The target was a GCN5-related N-acetyltransferase from Exiguobacterium.

Target sequence: MIRPLKATDYPELYRLQQQAYRVEADLIGATFFPPLLQSEAALHEEQPAGYITRLDERLVGALTVEGETITRLLVSPDSFRQGIATQLIRHTLEHQALRIVSTAALNEPAITLYRQFGFRPVHQVRRDAIVLVTLERDDALDV

Starting minibinder sequence: MEVEEFKFSDKLLDAMERISEEFEDEGKGYSSPSEFIEKAWRAMAEEGVPEEEIEDFVEFAKLLMRIT

Here is the predicted structure of the unmutated complex.
């Protein structure tokens, strides 16, 4: 069941974030990956908002937003390929517009997923082998 | 599609490695994005990295902090 993220979820969100970002950093070959360097205290101070899902009382998925920008889409590595990310995006779109997300070009599953929801690449930033892609969703689809 | 490329000097990359190691060694991570950026800026300035190059790094790091 997907429900709104609450402040009492932040300790579990931090642990999920560390798990998911470790996988992402390895995927893109990043030796410097600032999202892994956020402290738990900083996460609590950020007060992220969004939606989460649980399986057997374990937090396995989270989507956070800032305005209409997706700031996190996290799925437990143990729960990959169960449609959790798809469900989180769909649920969020039932409650608000989403316009912007960024990801690494090497994260092909994420780019494929975002494109399925109408996000299209609009900006690319390169440093050596690391390529970061910003995708935008056409808000005409929301009207 | 717009494409932007950052090229960073060895001095900047050395400062970044030191900063990353400091956060990992202390086991705490950064307290805020501003703390991270301030420490990185100081380390790079101490290494003699040009201000314009530090500004490019900050722009890249802010985007990297938000990918998912």
């Amino acid at each position: 069941m997907i429900r709104p993220l609450k402040a009492t979820d932040y300790p579990e969100l931090y642990r999920l974030q560390q798990q998911a970002y470790r996988v992402e950093a390895d995927l893109i070959g990043a030796t410097f990956f600032p999202p892994l360097l956020q402290s738990e205290a900083a996460l609590h101070e950020e007060q992220p908002a969004g939606y989460i899902t649980r399986l057997d009382e374990r937090l396995v998925g989270a989507l956070t937003v800032e305005g209409e920008t997706i700031t996190r889409l996290l799925v437990s590595p143990d729960s990959f390929r169960q449609g959790i990310a798809t469900q989180l995006i769909r649920h969020t779109l039932e409650h608000q517009a989403l316009r912007i997300v960024s990801t690494a070009a090497l994260n092909e599953p994420a780019i494929t997923l975002y494109r399925q929801f109408g996000f299209r690449p609009v900006h690319q930033v390169r440093r050596d082998a690391i390529v970061l892609v910003t995708l935008e969703r056409d808000d005409a689809l929301d009207v | 599609m717009e494409v932007e490329e950052f090229k960073f000097s060895d001095k900047l990359l050395d400062a970044m490695e030191r900063i990353s190691e400091e956060f990992e060694d202390e086991g705490k991570g950064y307290s805020s994005p501003s703390e991270f950026i301030e420490k990185a800026w100081r380390a790079m300035a101490e290494e003699g990295v040009p201000e314009e190059e530090i500004e490019d790094f900050v722009e890249f790091a802010k985007l990297l902090m938000r990918i998912t």

All structures and effects on binding were predicted by a model, and none was measured.

## Trial 1: Ile67

Changing isoleucine 67 to methionine, in the binder's C-terminal tail, left predicted affinity about the same. Ile67 had nestled against the target's Phe33, Ser102, Thr103 and Leu132, whereas the unbranched methionine kept only Leu132. Binder Thr68 also lost its hydrogen bonds to target Leu73, Thr103 and Tyr114. A new salt bridge from binder Glu5 to target Arg126 may have compensated. The starting design remained the current lead.

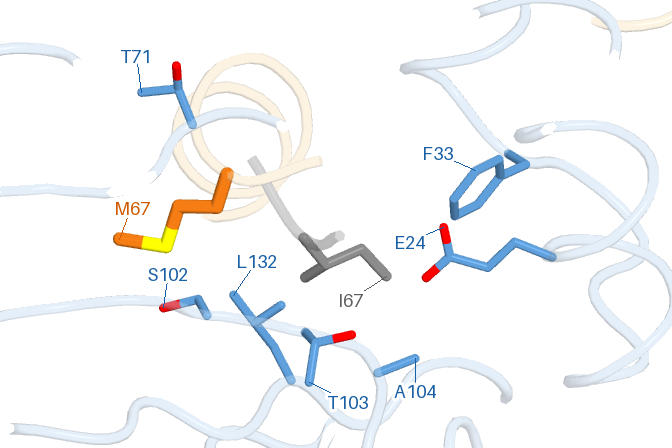
Isoleucine 67 (gray, old) to methionine (orange, new), with target residues in blue, including Phe33, Thr103 and Leu132. Only one of the repeated predictions is pictured each time, with dashes for its possible hydrogen bonds; the description keeps to bonds found in a majority of the models.

## Trial 2: Glu4 and Thr68

Glutamate 4 to tryptophan, in the binder's strand, together with threonine 68 to leucine, at its C-terminus, ranked worse and was dropped. Glu4 had hydrogen-bonded to target His123, and Thr68 to target Leu73, Ser102, Thr103 and Tyr114. Bulky hydrophobic residues plausibly suited these polar surroundings poorly, but the model could not place the variant reliably, so its contacts offered no explanation.

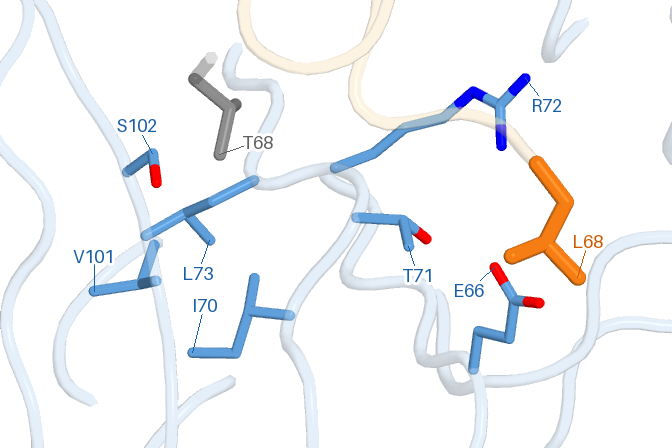
Threonine 68 to leucine, overlaid on the earlier design's pose, near target Arg72, Leu73 and Ser102.

## Trial 3: Phe36

With phenylalanine 36 changed to tyrosine in the binder's second helix, predicted affinity held steady and the current lead stood. The ring stayed against target Pro34 but traded Phe32 for Leu37, while binder Ser20 lost touch with target Phe32. The position apparently accepted either aromatic residue.

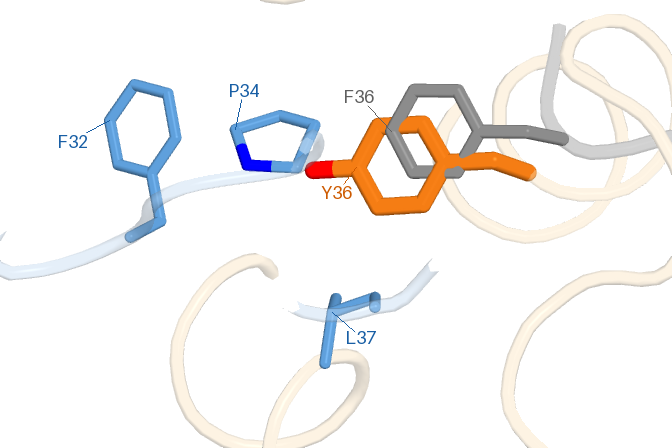
Phenylalanine 36 to tyrosine, beside target Phe32, Pro34 and Leu37.

## Trial 4: Met16 and Tyr30

Methionine 16 to arginine, in the binder's first helix, and tyrosine 30 to valine, in the following loop, together ranked level with the current lead and were not kept. Arginine still lay against target Phe32. Valine gave up target Gln38 but preserved the main-chain hydrogen bonds to Leu37 and Ser39, which need no particular side chain. Binder Phe8 reached target Asp128, while binder Ser20, Phe23 and Phe36 lost some packing.

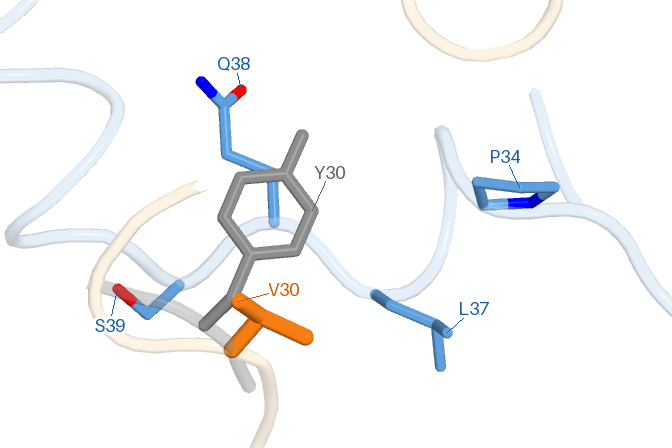
Tyrosine 30 to valine, with target Leu37, Gln38 and Ser39.

## Trial 5: Glu24

The substitution of glutamate 24 to leucine, in the binder's first helix, made no clear difference to predicted affinity. Leucine settled against target Leu37, which the glutamate had only grazed, while binder Ser20 parted from target Phe32. The new hydrophobic pairing brought no net benefit and was not carried forward.

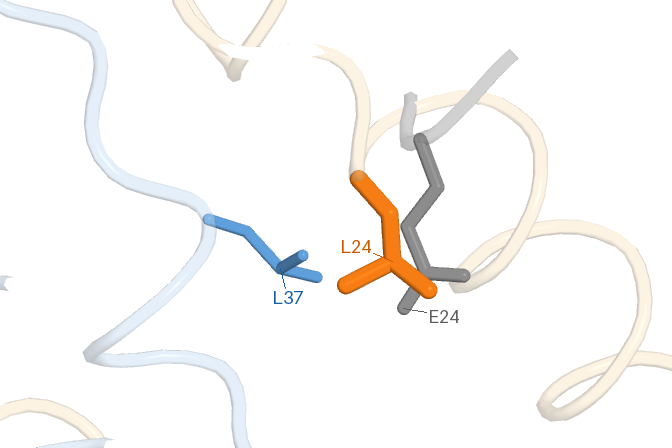
Glutamate 24 to leucine, next to target Leu37.

## Trial 6: Met1

Changing methionine 1 to aspartate left the binder about as likely to bind, by the model. Met1 had stretched along target Pro121 to Gln124, but the short, charged aspartate found no lasting partner, and binder Glu2 lost its backbone hydrogen bond to target Val122. The very tip of the chain therefore seemed to contribute little. Methionine stayed.

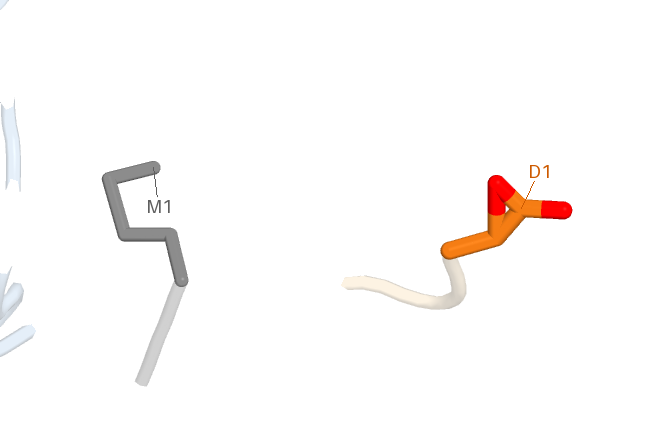
Methionine 1 to aspartate, with the old binder overlaid on the new pose and no target residue near enough to draw.

## Trial 7: Glu5

Shortening glutamate 5 to aspartate, in the binder's strand, left the ranking essentially unchanged and the current lead in place. Both acidic residues rested against target Arg126, so the extra methylene of glutamate appeared dispensable.

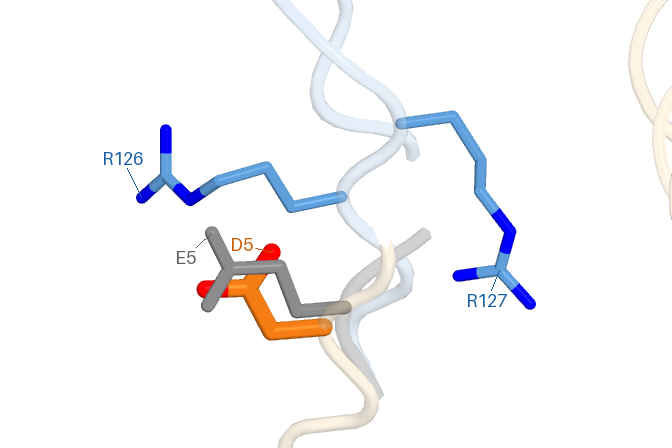
Glutamate 5 to aspartate, near target Arg126 and Arg127.

## Trial 8: Glu2

When glutamate 2 was changed to lysine, early in the binder's strand, predicted affinity rose, and the variant became the current lead. Like glutamate, lysine paired through its backbone with target Val122 and Gln124 and leaned on His123. Reversing the charge may have improved the electrostatics of an acidic stretch of the binder, but the unchanged contacts did not explain the gain.

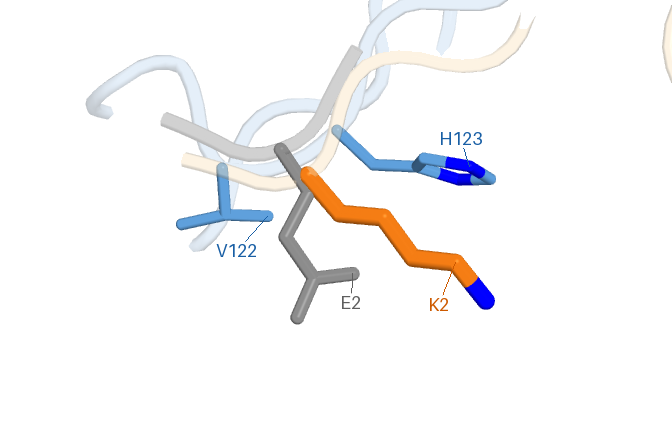
Glutamate 2 to lysine, alongside target Val122 and His123.

## Trial 9: Met1 and Tyr30

Methionine 1 to isoleucine and tyrosine 30 to leucine, both in binder loops, were together expected to hurt binding and were set aside. Isoleucine no longer reached target Gln124. Leucine kept the backbone hydrogen bonds to target Leu37 and Ser39 but lost Gln38 and Ala42, which tyrosine had touched in the current lead. The reduced packing may have mattered, although neither substitution could be blamed separately.

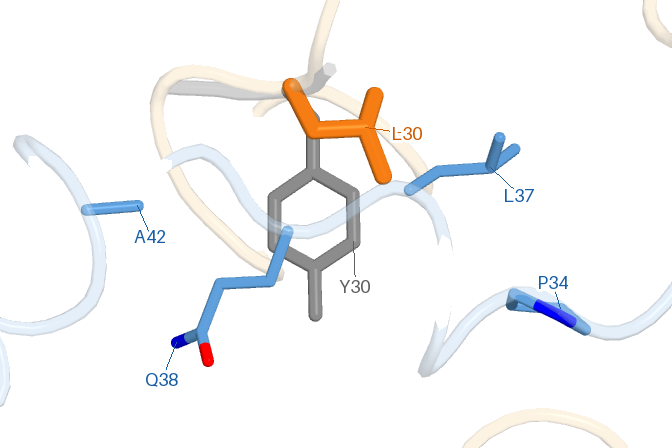
Tyrosine 30 to leucine, with target Leu37, Gln38 and Ala42.

## Trial 10: Phe60 and Leu63

In the binder's third helix, phenylalanine 60 to tyrosine combined with leucine 63 to valine decreased predicted affinity. Phe60 had pressed against target Val125, Arg127 and Leu132, whereas tyrosine merely brushed Ile130 and Leu132. The shorter valine kept target Leu132 but lost Val125, and binder Thr68 lost its hydrogen bond to target Tyr114. The helix seemed to sit less snugly on the target's strands, and the pair was rejected.

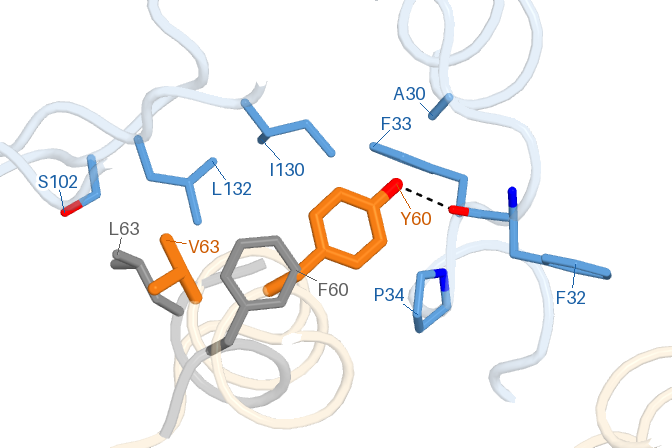
Phenylalanine 60 to tyrosine and leucine 63 to valine, near target Phe32, Ile130 and Leu132.

## Trial 11: Ile67

Trimming isoleucine 67 to valine in the binder's tail was neutral for predicted affinity and was not adopted. Valine, also β-branched and hydrophobic, retained target Phe33, Thr103 and Leu132 while losing Ser102. Elsewhere, binder Leu64 gained target Phe32 and binder Phe36 lost target Pro34.

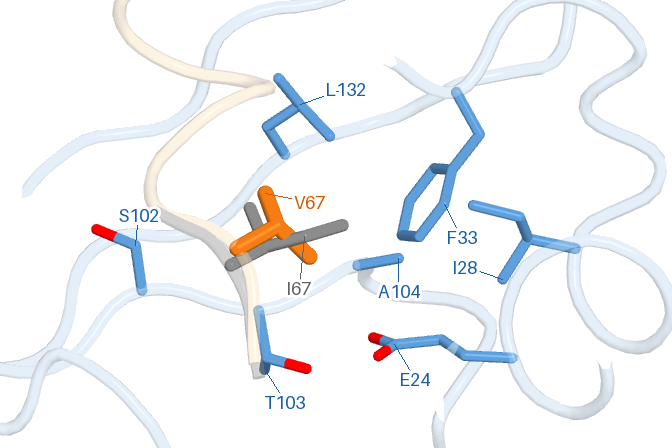
Isoleucine 67 to valine, among target Phe33, Ser102, Thr103 and Leu132.

## Trial 12: Leu64

Leucine 64 to methionine, in the binder's third helix, ranked better and joined Lys2 in the current lead. Methionine touched the same target residues as leucine: Phe33, Pro34 and Leu132. Around it, binder Phe60 exchanged target Val125 for Phe32, and binder Phe36 left target Pro34. The flexible, unbranched side chain may have let this hydrophobic cluster settle more comfortably.

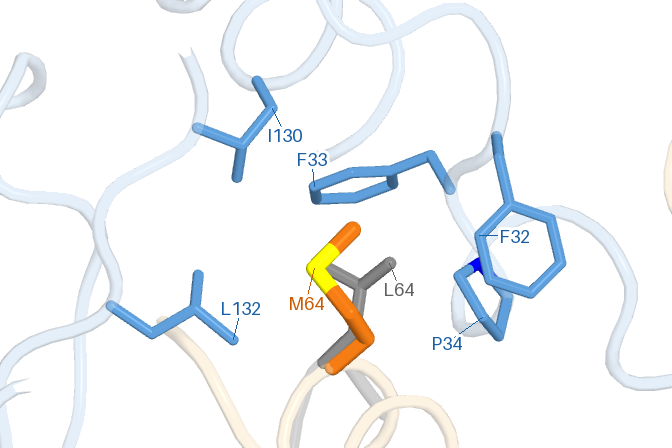
Leucine 64 to methionine, with target Phe32, Phe33, Pro34 and Leu132.

## Trial 13: Phe57 and Ile67

Phenylalanine 57 to methionine, in the third helix, and isoleucine 67 to asparagine, in the tail, made the binder less likely to bind, by the model. Methionine still met target Phe32. Asparagine kept target Phe33 but exchanged packing against Ser102, Thr103 and Leu132 for hydrogen bonds with target Tyr21, Glu24 and Ala104. Among other shifts, binder Glu4 lost its hydrogen bond to target His123, and binder Phe6 left target Val125. The new bonds may not have repaid the cost of taking an amide out of water, though that substitution was not isolated. Neither change was kept.

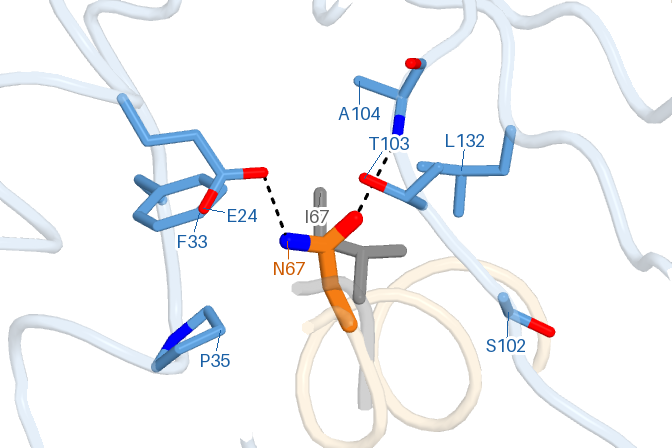
Isoleucine 67 to asparagine, near target Glu24, Phe33, Ala104 and Leu132.

## Trial 14: Thr68

With threonine 68 changed to leucine on its own, predicted affinity fell sharply. The binder's terminal threonine had lain against target Arg72, bonded to the backbone of Leu73, and used its own backbone to bond with Ser102, Thr103 and Tyr114. Leucine held no stable contact with the target. Larger and lacking a hydroxyl, it probably could not occupy this polar site, so even the backbone bonds went. Farther away, binder Glu4 lost its bond to target His123 and binder Phe6 its contact with target Val125. Threonine was retained.

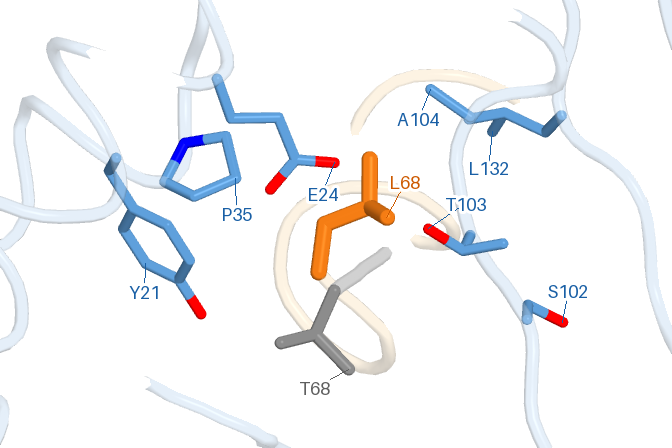
Threonine 68 to leucine, with target Tyr21, Glu24, Ser102 and Thr103.

## Trial 15: Glu4 and Phe60

Glutamate 4 to threonine, in the binder's strand, with phenylalanine 60 to tyrosine, in its third helix, greatly increased predicted affinity, and both entered the current lead. Threonine preserved the hydrogen bond to target His123 and the backbone pairing with Gln124 and Arg126, while binder Val3 gained contact with target Arg126. Tyrosine kept the packing against target Phe32, Arg127 and Leu132 and added a hydrogen bond to Arg127.

Threonine's preference for strands and tyrosine's extra bond could each have helped, but their shares could not be separated. Tyr60 had been part of a worse-ranked design in trial 10, beside binder Val63 and Leu64. Here its neighbors were Leu63 and Met64, suggesting that its fit depended on its surroundings.

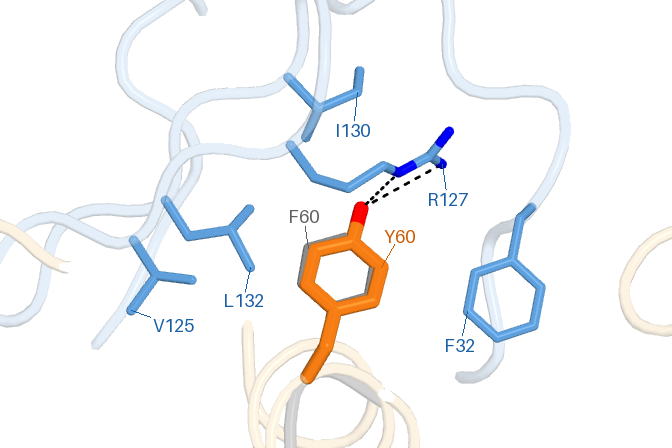
Phenylalanine 60 to tyrosine, beside target Phe32, Arg127 and Leu132.

## Trial 16: Arg42 and Ile67

Arginine 42 to glutamate, in the binder's second helix, plus isoleucine 67 to valine, in its tail, ranked about even with the current lead and did not replace it. Neither residue at position 42 engaged the target steadily, which probably made the charge reversal tolerable. Valine again gave up only target Ser102.

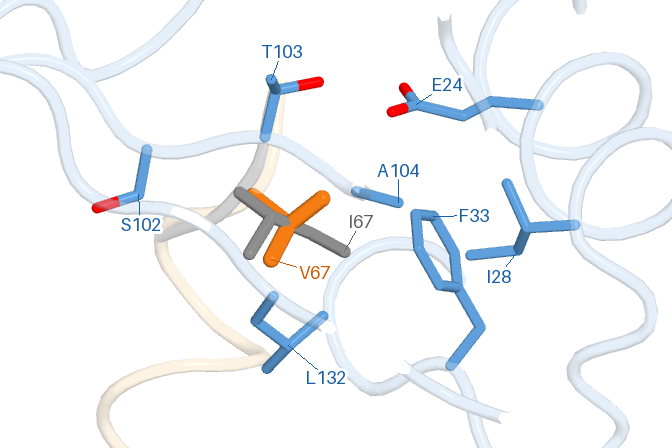
Isoleucine 67 to valine, near target Phe33, Ser102, Thr103 and Leu132.

## Trial 17: Ile67

Isoleucine 67 to valine alone left predicted affinity much as it was, and the binder kept isoleucine. Valine held target Phe33, Thr103 and Leu132 but not Ser102, and binder Val3 slipped from target Arg126. The result suggested that the preceding pair had not concealed opposing effects.

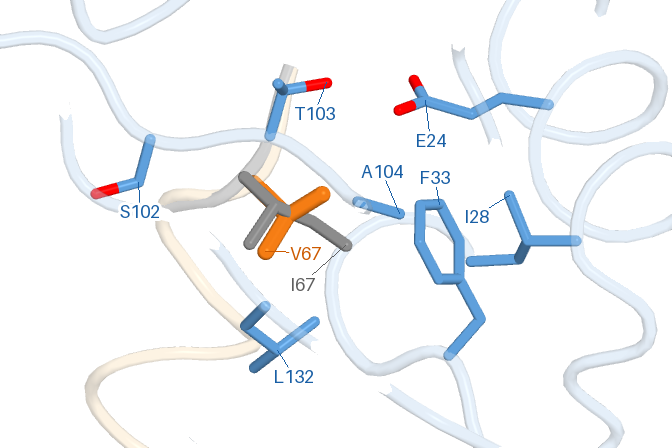
Isoleucine 67 to valine, with target Ile28, Phe33, Thr103 and Leu132.

## The resulting design

The best design came from trial 15 and ranked far better than the start. It carried glutamate 2 to lysine, glutamate 4 to threonine, phenylalanine 60 to tyrosine and leucine 64 to methionine, and its interface was predicted with confidence.

Final sequence: MKVTEFKFSDKLLDAMERISEEFEDEGKGYSSPSEFIEKAWRAMAEEGVPEEEIEDFVEYAKLMMRIT

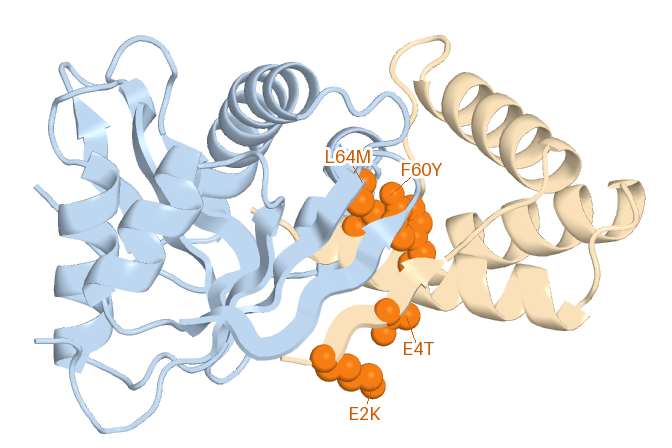
The final complex, with the target pale blue, the binder pale orange and the substituted side chains as orange spheres.

## What the target wanted

The predictions favored a binder strand paired through its backbone with target Val122, Gln124 and Arg126. Lysine was preferred to glutamate at binder position 2, and threonine at position 4 was favored in combination with Tyr60.

They also favored hydrophobic cover for target Phe32, Phe33, Pro34 and Leu132. In the binder, this meant flexible methionine at 64, β-branched isoleucine or valine at 67, and leucine at 63 beside a tyrosine at 60 that hydrogen-bonded to target Arg127. Binder Tyr30 added backbone bonds to target Leu37 and Ser39. The clearest preference was for small, polar Thr68, which anchored the binder's C-terminus among target Leu73, Ser102, Thr103 and Tyr114.

The main substitution to avoid, by the model, was leucine at binder position 68. Also disfavored, though tested only as pairs, were binder Ile1 with Leu30, Tyr60 with Val63, and Met57 with Asn67, each of which gave up packing against the target.